Engineer: The target is the toxin RelE from Aliarcobacter, possibly just one domain of it: MIVKATSQFFKKRDSLISKGIISLEEYEETRDRFKANPKDPKIRPHKIDCKKSQTIISISIVNKQERILVNMKDCDDTIAIFSWIGKHREYEKIIKDSRNCKSIFIDCEEAQKALEV

The starting binder is a nanobody, numbered sequentially along its chain: QVQLVESGGGLVQAGGSLRLSCAASGSTISSAYVGWYRQAPGKQRELVAAIYNDGSIIYADSVKGRFTLSRDNAKNTVYLQMNSLKPEDTAVYYCNVERRGDYWGQGTQVTVSS

This is the structural model for those sequences.
């Protein structure tokens, strides 16, 4: 499975790292566990019920409350795209508000521009 | 196949300057994420500066105004100009490139003496 990340994901990740909210090592372990097994229980994966036309998986930063949102796209190949990362409170707003949930949707053009991690 | 070679580290007196280089081969960096990180003994690796694939740049608060990140696409190289160095800047500095996978250089030691 190919795993990619958007430029917006990198910017938000780096903001959290620079503030000491998560460490680079915690992010790397979370990414590597997802790449090895998207259902790894240490990253607490679950499907987000935002819009039935897009599959979004939520995973937790290891040992943290912060979450990564993963868009599962089928654009010639099945691609997992890290599109958002943030604090638990911000994550709750996205999953409760359909307009915010739409802000994390990705089309195949955006998936093509994302960087493989 | 992607290789990153960091260079430009060394020993410098406080207030001095160093220029670090991260030369990439096997992948172009013009549309990549490139981050500079540093790690002092007994500490976690921390972000210093990053350039994103859209060309925007961020700096850690501890280095703003002193460090400048730049990219030379013709040489496939990213530079970190470090001015007004302080002893607390002492660390191993690492280059991270993400484009067709996640790649790290070997690190270059920067030591700032008082």
């Amino acid at each position: 499975m190919i795993v990619k990340a958007t430029s917006q994901f990198f910017k938000k990740r780096d903001s959290l790292i620079s503030k000491g909210i998560i460490s680079l090592e915690e992010y790397e372990e979370t990414r590597d566990r997802f790449k090895a097994n998207p259902k790894d229980p240490k990253i607490r994966p679950h499907k987000i019920d935002c819009k039935k036309s897009q599959t979004i998986i939520s995973i937790s930063i290891v040992n943290k409350q912060e979450r990564i949102l993963v868009n599962m796209k089928d654009c010639d190949d099945t691609i997992a795209i890290f599109s958002w990362i943030g604090k638990h409170r911000e994550y709750e707003k996205i999953i409760k508000d359909s307009r915010n949930c739409k802000s994390i949707f990705i089309d195949c053009e955006e998936a093509q521009k994302a960087l493989e991690v | 196949q992607v290789q990153l070679v960091e260079s430009g580290g060394g020993l410098v007196q406080a207030g001095g300057s160093l220029r670090l280089s991260c030369a990439a081969s096997g992948s172009t960096i013009s549309s990549a994420y490139v981050g500079w990180y540093r790690q002092a003994p007994g500490k976690q690796r921390e972000l210093v500066a990053a350039i994103y694939n859209d060309g925007s740049i961020i700096y850690a608060d501890s280095v703003k105004g002193r460090f400048t990140l730049s990219r030379d696409n013709a040489k496939n190289t990213v530079y970190l100009q470090m001015n007004s160095l302080k002893p607390e800047d002492t660390a191993v500095y690492y280059c991270n490139v993400e484009r067709r996978g996640d790649y790290w250089g070997q690190g270059t030691q920067v030591t700032v003496s008082s």

Where does it sit?

Analyst: Against a mostly helical site. Binder Y33 in CDR1 and Y52 in CDR2 lie on target F10 and D14, while CDR2 also reaches K11. CDR3 meets target R13, R31 and E116, and the framework covers target L24. These structures are computed, not measured, as is every verdict on whether binding rises, falls or holds.

Engineer: Briefly, what does G101H in CDR3 do to binding?

Analyst: It impairs predicted binding. The glycine makes a backbone-to-backbone hydrogen bond with target E116, whereas histidine finds no lasting contact. Glycine may allow a bend that other residues resist. The starting binder remains the working design.

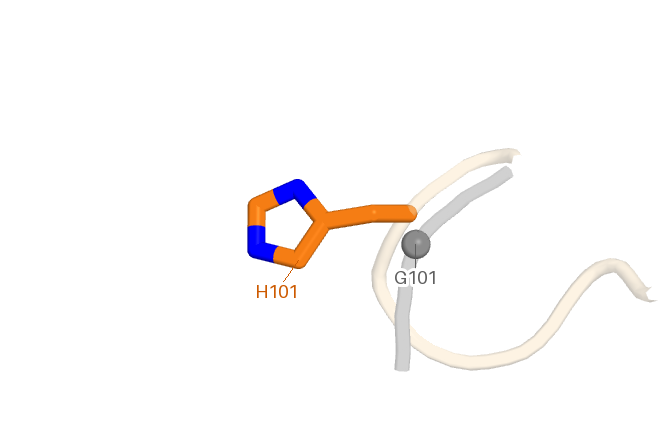
G101H, with the old binder laid onto the new pose and no target residue close enough to draw; close-ups show old side chains gray, new ones orange and target residues blue. These views use one predicted model apiece and draw its polar contacts as dashes; some don't hold up in repeat predictions, and the text doesn't count them.

Engineer: Would swapping the working design for the D102E mutant improve our hit?

Analyst: No, it is predicted to be a lateral change. Both acids at this CDR3 position form a salt bridge with target R31, and both sit near the like-charged E28, so the trade-off seems unchanged. D102 stays.

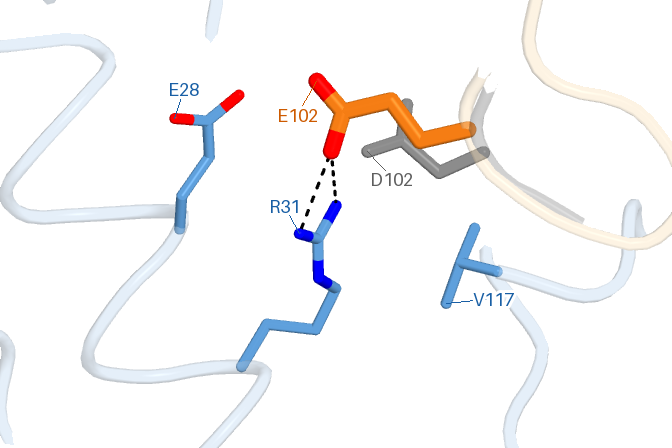
D102E with target E28, R31 and V117.

Engineer: Does N53D in CDR2 make a better or a worse binder?

Analyst: A better one, by prediction. Asparagine rests against target S7 and L115. Aspartate keeps the L115 contact and hydrogen-bonds to S7, plausibly because a carboxylate is a good acceptor for a serine hydroxyl. N53D joins the working design.

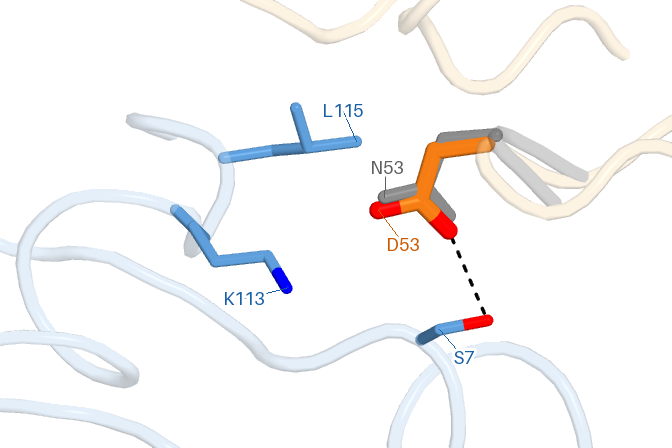
N53D with target S7, K113 and L115.

Engineer: Should the Y33W and G101P double mutant bind worse than the working design?

Analyst: Yes, far worse in the model. Tryptophan still contacts target F10 but loses tyrosine's hydrogen bonds to R13 and D14. Proline, which has no backbone NH, loses the bond to target E116. Either could be responsible, and neither is kept.

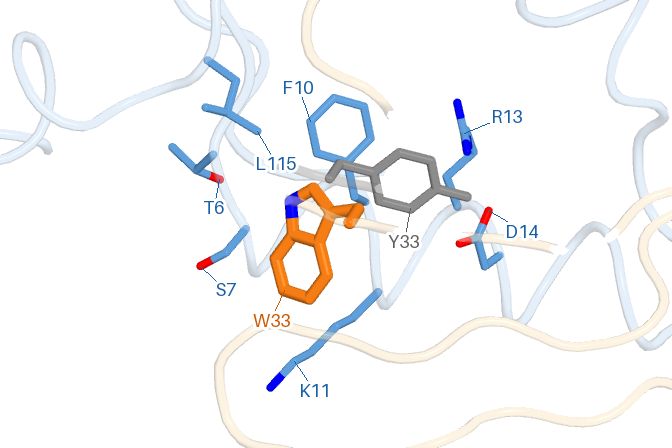
Y33W with target T6, S7, F10, K11, R13, D14 and L115.

Engineer: Suppose Y52I is introduced. What happens to binding?

Analyst: It is predicted to weaken sharply. Tyrosine lies against target F10, K11 and D14 and hydrogen-bonds to D14, while isoleucine reaches only S7 and F10. Binder E98 also comes off F10, and binder R99 loses a backbone bond to E116, so the effect may spread into CDR3. Y52 stays.

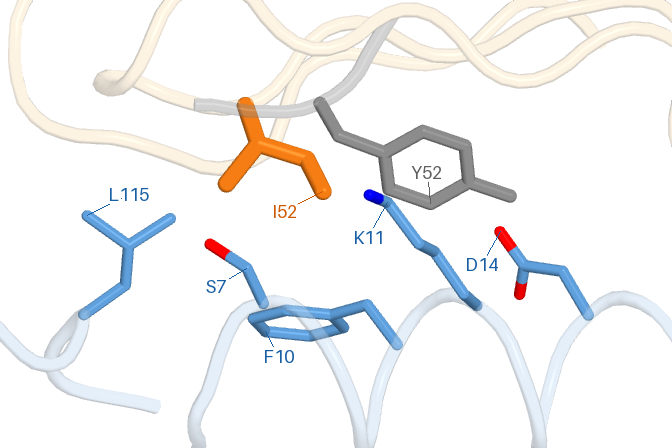
Y52I with target S7, F10, K11, D14 and L115.

Engineer: Briefly, S56T with D102S?

Analyst: Predicted binding improves. In CDR2, threonine packs against target K11 where serine made a hydrogen bond. At 102, serine hydrogen-bonds to target R31 without putting a negative charge beside E28, and binder E98 shifts its salt bridge from R13 to R31. Less repulsion may help, though the two mutations cannot be credited separately. Both are carried forward.

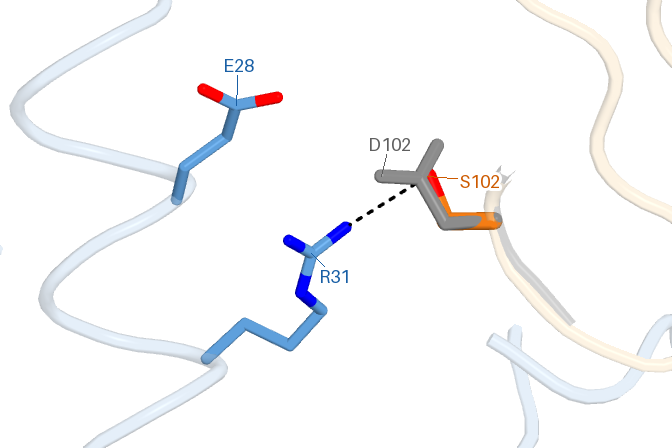
D102S with target E28 and R31.

Engineer: Would moving to the R100Q mutant be an improvement?

Analyst: No, the prediction is about level. Arginine and glutamine at this CDR3 position both only graze target E116, so the positive charge apparently adds little. R100 stays.

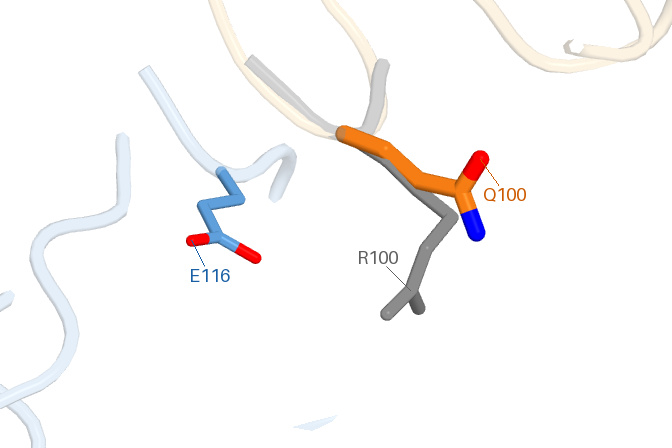
R100Q with target E116.

Engineer: Is the binder better or worse with Y33K?

Analyst: Much worse, as modelled. Lysine gains a salt bridge with target D14, but gives up the ring's packing on F10 and brings a positive charge close to R13. Tyrosine probably suits this spot because it can bond to both oppositely charged neighbours. We keep it.

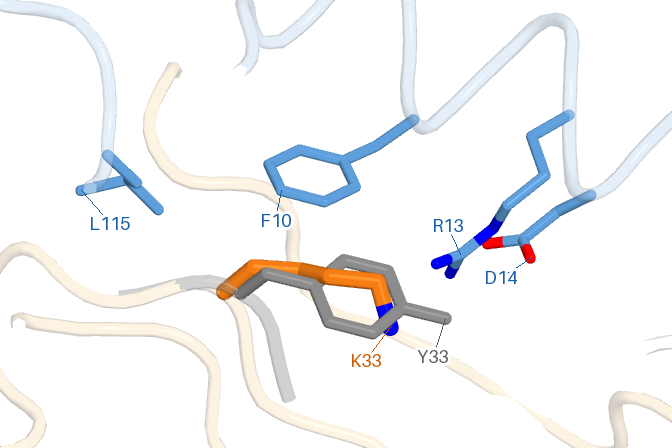
Y33K with target F10, R13, D14 and L115.

Engineer: Should the S102A mutant bind worse than the working design?

Analyst: No, it is expected to bind about the same. Alanine drops the hydrogen bond to target R31 and merely brushes R31 and V117, which suggests that bond is dispensable. S102 stays.

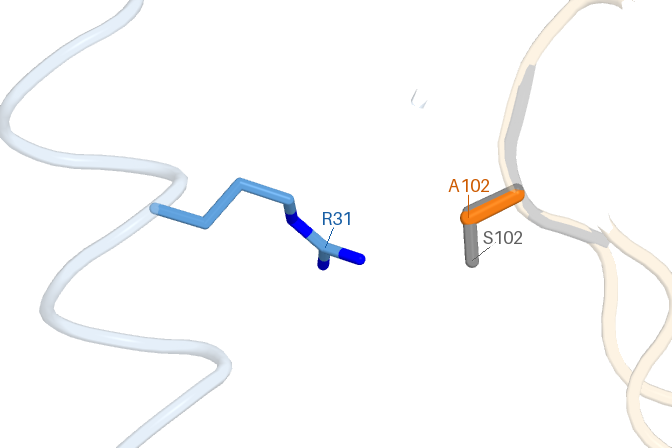
S102A with target R31.

Engineer: Suppose we put in Y52W. What then?

Analyst: Predicted binding falls steeply. The mutant has no reliable placement on the target, so there are no new contacts to read. The larger ring may not fit where tyrosine meets target F10, K11 and D14. It is set aside.

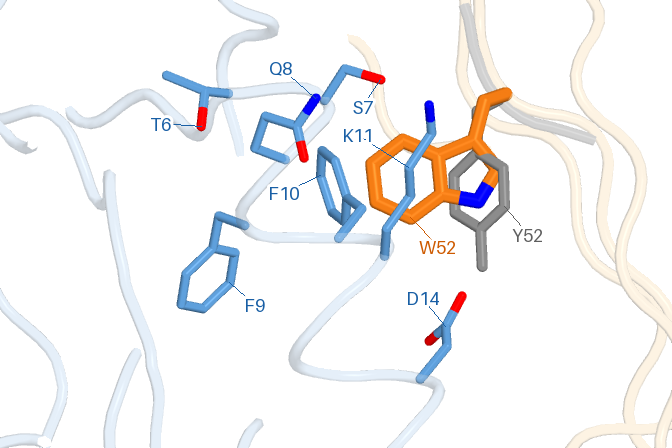
Y52W laid onto the earlier design's pose, with target T6, S7, Q8, F9, F10, K11 and D14.

Engineer: Briefly, D53G with S102P?

Analyst: They impair predicted binding. Glycine gives up the hydrogen bond to target S7 and the contact with L115. Proline trades serine's bond to target R31 for packing against R31 and V117. The loss at 53 is a plausible cause, but proline could also strain CDR3. Neither is kept.

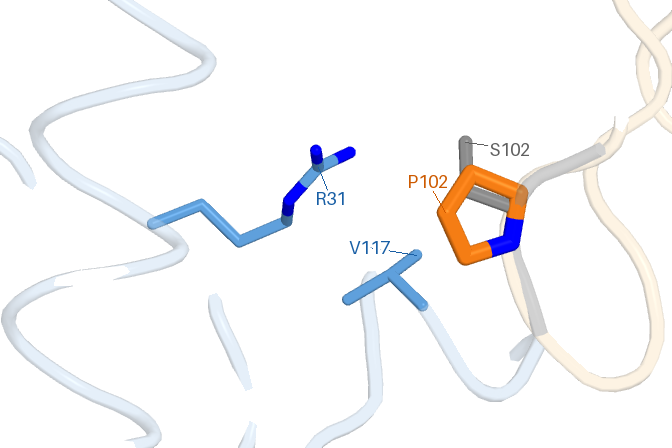
S102P with target R31 and V117.

Engineer: Would switching to A32T in CDR1 improve our hit?

Analyst: No, it is a large predicted setback. Both residues only skim target L115, so the direct contact does not explain it. Binder E98 and S102 lose their links to target R31, and R99 its bond to E116, so the branched side chain may disturb CDR3. A32 stays.

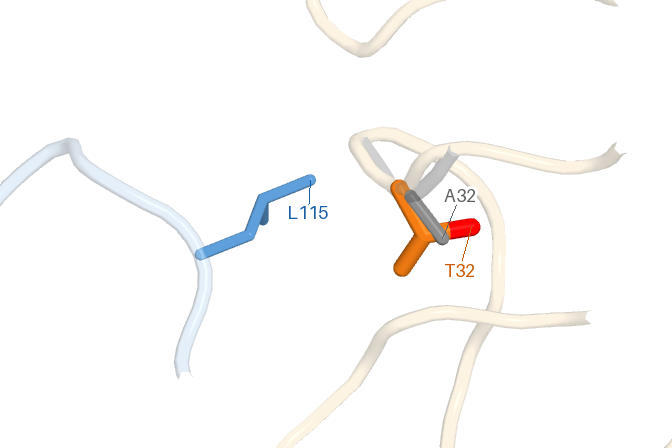
A32T with target L115.

Engineer: Do A32G and G101D together make a better or a worse binder?

Analyst: A far worse one by prediction, with no dependable pose. Glycine could loosen CDR1, while aspartate puts an acid where the binder's backbone paired with the acidic target E116. Both explanations are conjecture, and both mutations are dropped.

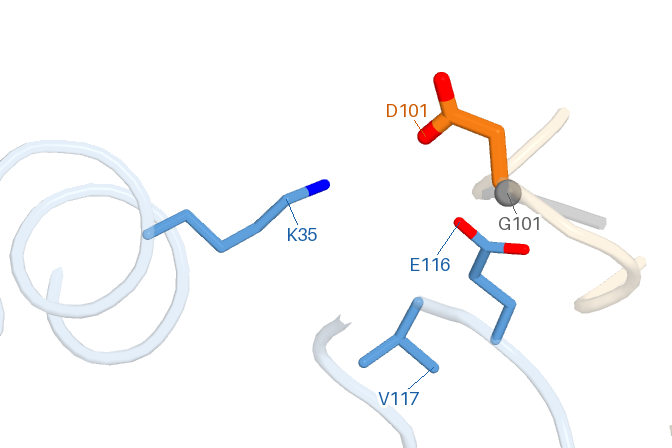
G101D with target K35, E116 and V117.

Engineer: Should Y52G with G101H bind worse than the working design?

Analyst: Yes, much worse in the prediction, and again the pose is uncertain. Glycine removes the whole side chain that lay on target F10, K11 and D14, and histidine at 101 was already unfavorable alone. The working design is unchanged.

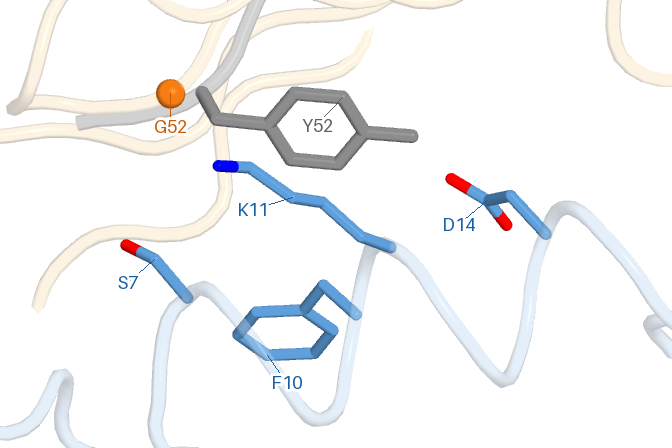
Y52G with target S7, F10, K11 and D14.

Engineer: Suppose Y52I and E98V go in together. What happens?

Analyst: Binding is predicted to improve. Isoleucine gives up the hydrogen bond to target D14 and packs against S7, F10 and K11. In CDR3, valine gives up the salt bridge with target R31 and packs against F10 and V117. The two may form a nonpolar patch around F10. Y52I alone fared badly in an earlier working design, so context seems to matter, but E98V has no solo test. Both are carried forward.

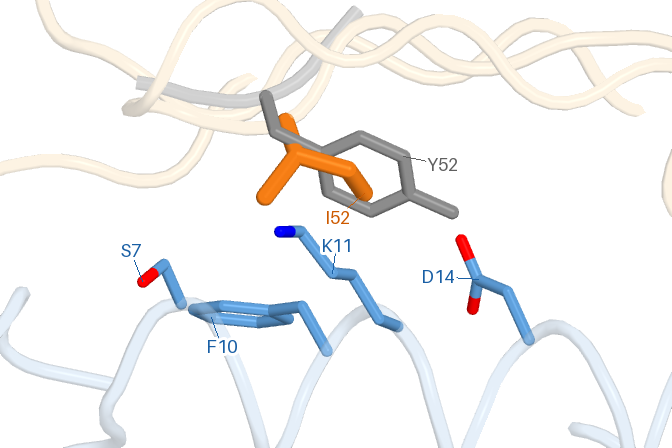
Y52I with target S7, F10, K11 and D14.

Engineer: Briefly, D54Y in CDR2?

Analyst: It severely impairs predicted binding, leaving no trustworthy pose. Aspartate sits against target S7 and forms a salt bridge with K11. Tyrosine removes that charge and adds bulk, either of which could matter. D54 stays.

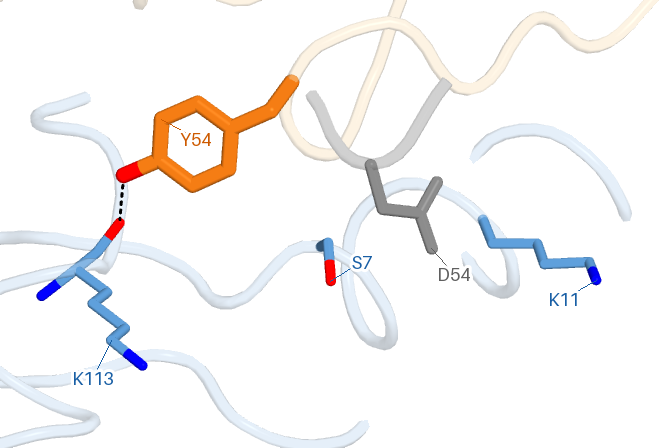
D54Y with target S7, K11 and K113.

Engineer: Would trading the working design for the Y33D mutant be a gain?

Analyst: No, a major predicted setback, and the model cannot place it with confidence. Aspartate lacks the ring that covers target F10 and would probably bring a like charge near D14. Y33 stays.

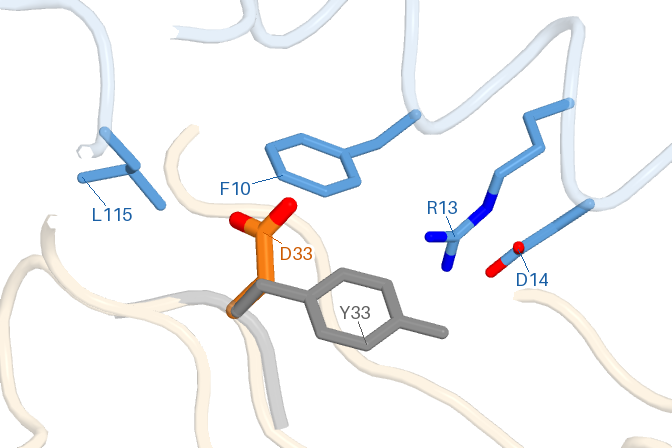
Y33D laid onto the earlier design's pose, with target F10, R13, D14 and L115.

Engineer: Is the binder better or worse with R100Y and G101E?

Analyst: Far worse, computationally. Tyrosine only grazes target E116, as arginine did. Glutamate loses glycine's backbone bond to E116, and binder V98 comes away from target V117. That fits a preference for glycine at 101, although R100Y may contribute. Neither is kept.

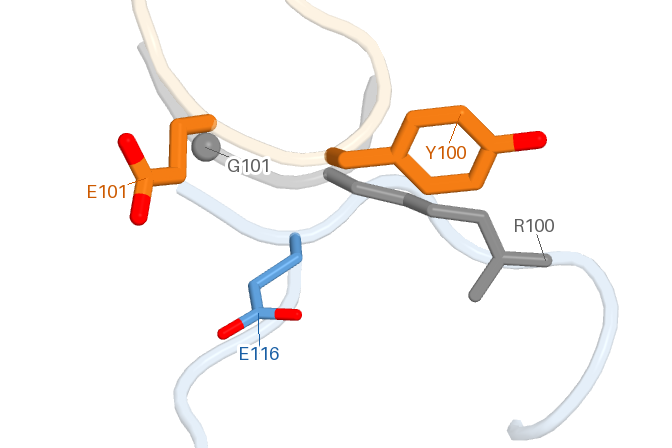
G101E and R100Y with target E116.

Engineer: Should Y33N with D53N bind worse than the working design?

Analyst: Yes, far worse by prediction. N33 touches target F10 and L115 but loses the hydrogen bonds to R13 and D14. N53 keeps L115 and loses S7, undoing an earlier favorable mutation. Both may cost something, and both are dropped.

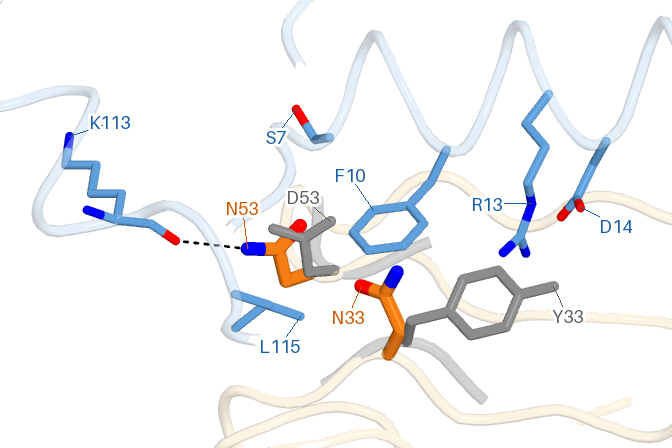
Y33N and D53N with target S7, F10, R13, D14, K113 and L115.

Engineer: Which design is best overall?

Analyst: The one carrying Y52I, N53D, S56T, E98V and D102S. It is predicted to bind far better than the start, with a confidently modelled interface.

Its sequence is: QVQLVESGGGLVQAGGSLRLSCAASGSTISSAYVGWYRQAPGKQRELVAAIIDDGTIIYADSVKGRFTLSRDNAKNTVYLQMNSLKPEDTAVYYCNVVRRGSYWGQGTQVTVSS

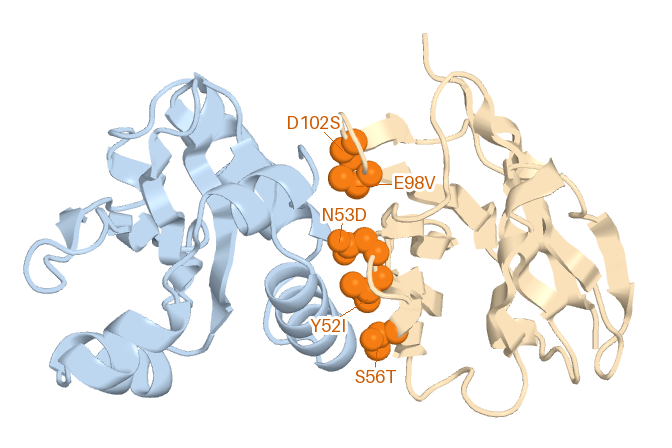
The final complex, with the target pale blue, the binder pale orange and side chains that differ from the start as orange spheres.

Engineer: So what does this target want from a binder?

Analyst: The predictions favor covering target F10 while satisfying the charges around it. Binder Y33 does both, packing on F10 and bonding to R13 and D14. Binder I52 and V98 add nonpolar contact as a pair. In CDR2, the models favor D53 against target S7 and L115, and D54 for its salt bridge with K11, which T56 and I58 also pack against.

In CDR3, they favor G101, whose backbone joins that of R99 in bonding to target E116. Position 102, near target E28 and R31, takes a small neutral serine or alanine, and position 100 tolerates glutamine. Framework Y37 and W104 cover target L24, though no mutant tests them.

The predictions argue against replacing binder Y33 or G101, putting threonine at 32 or tyrosine at 52's neighbour 54, and changing Y52 on its own.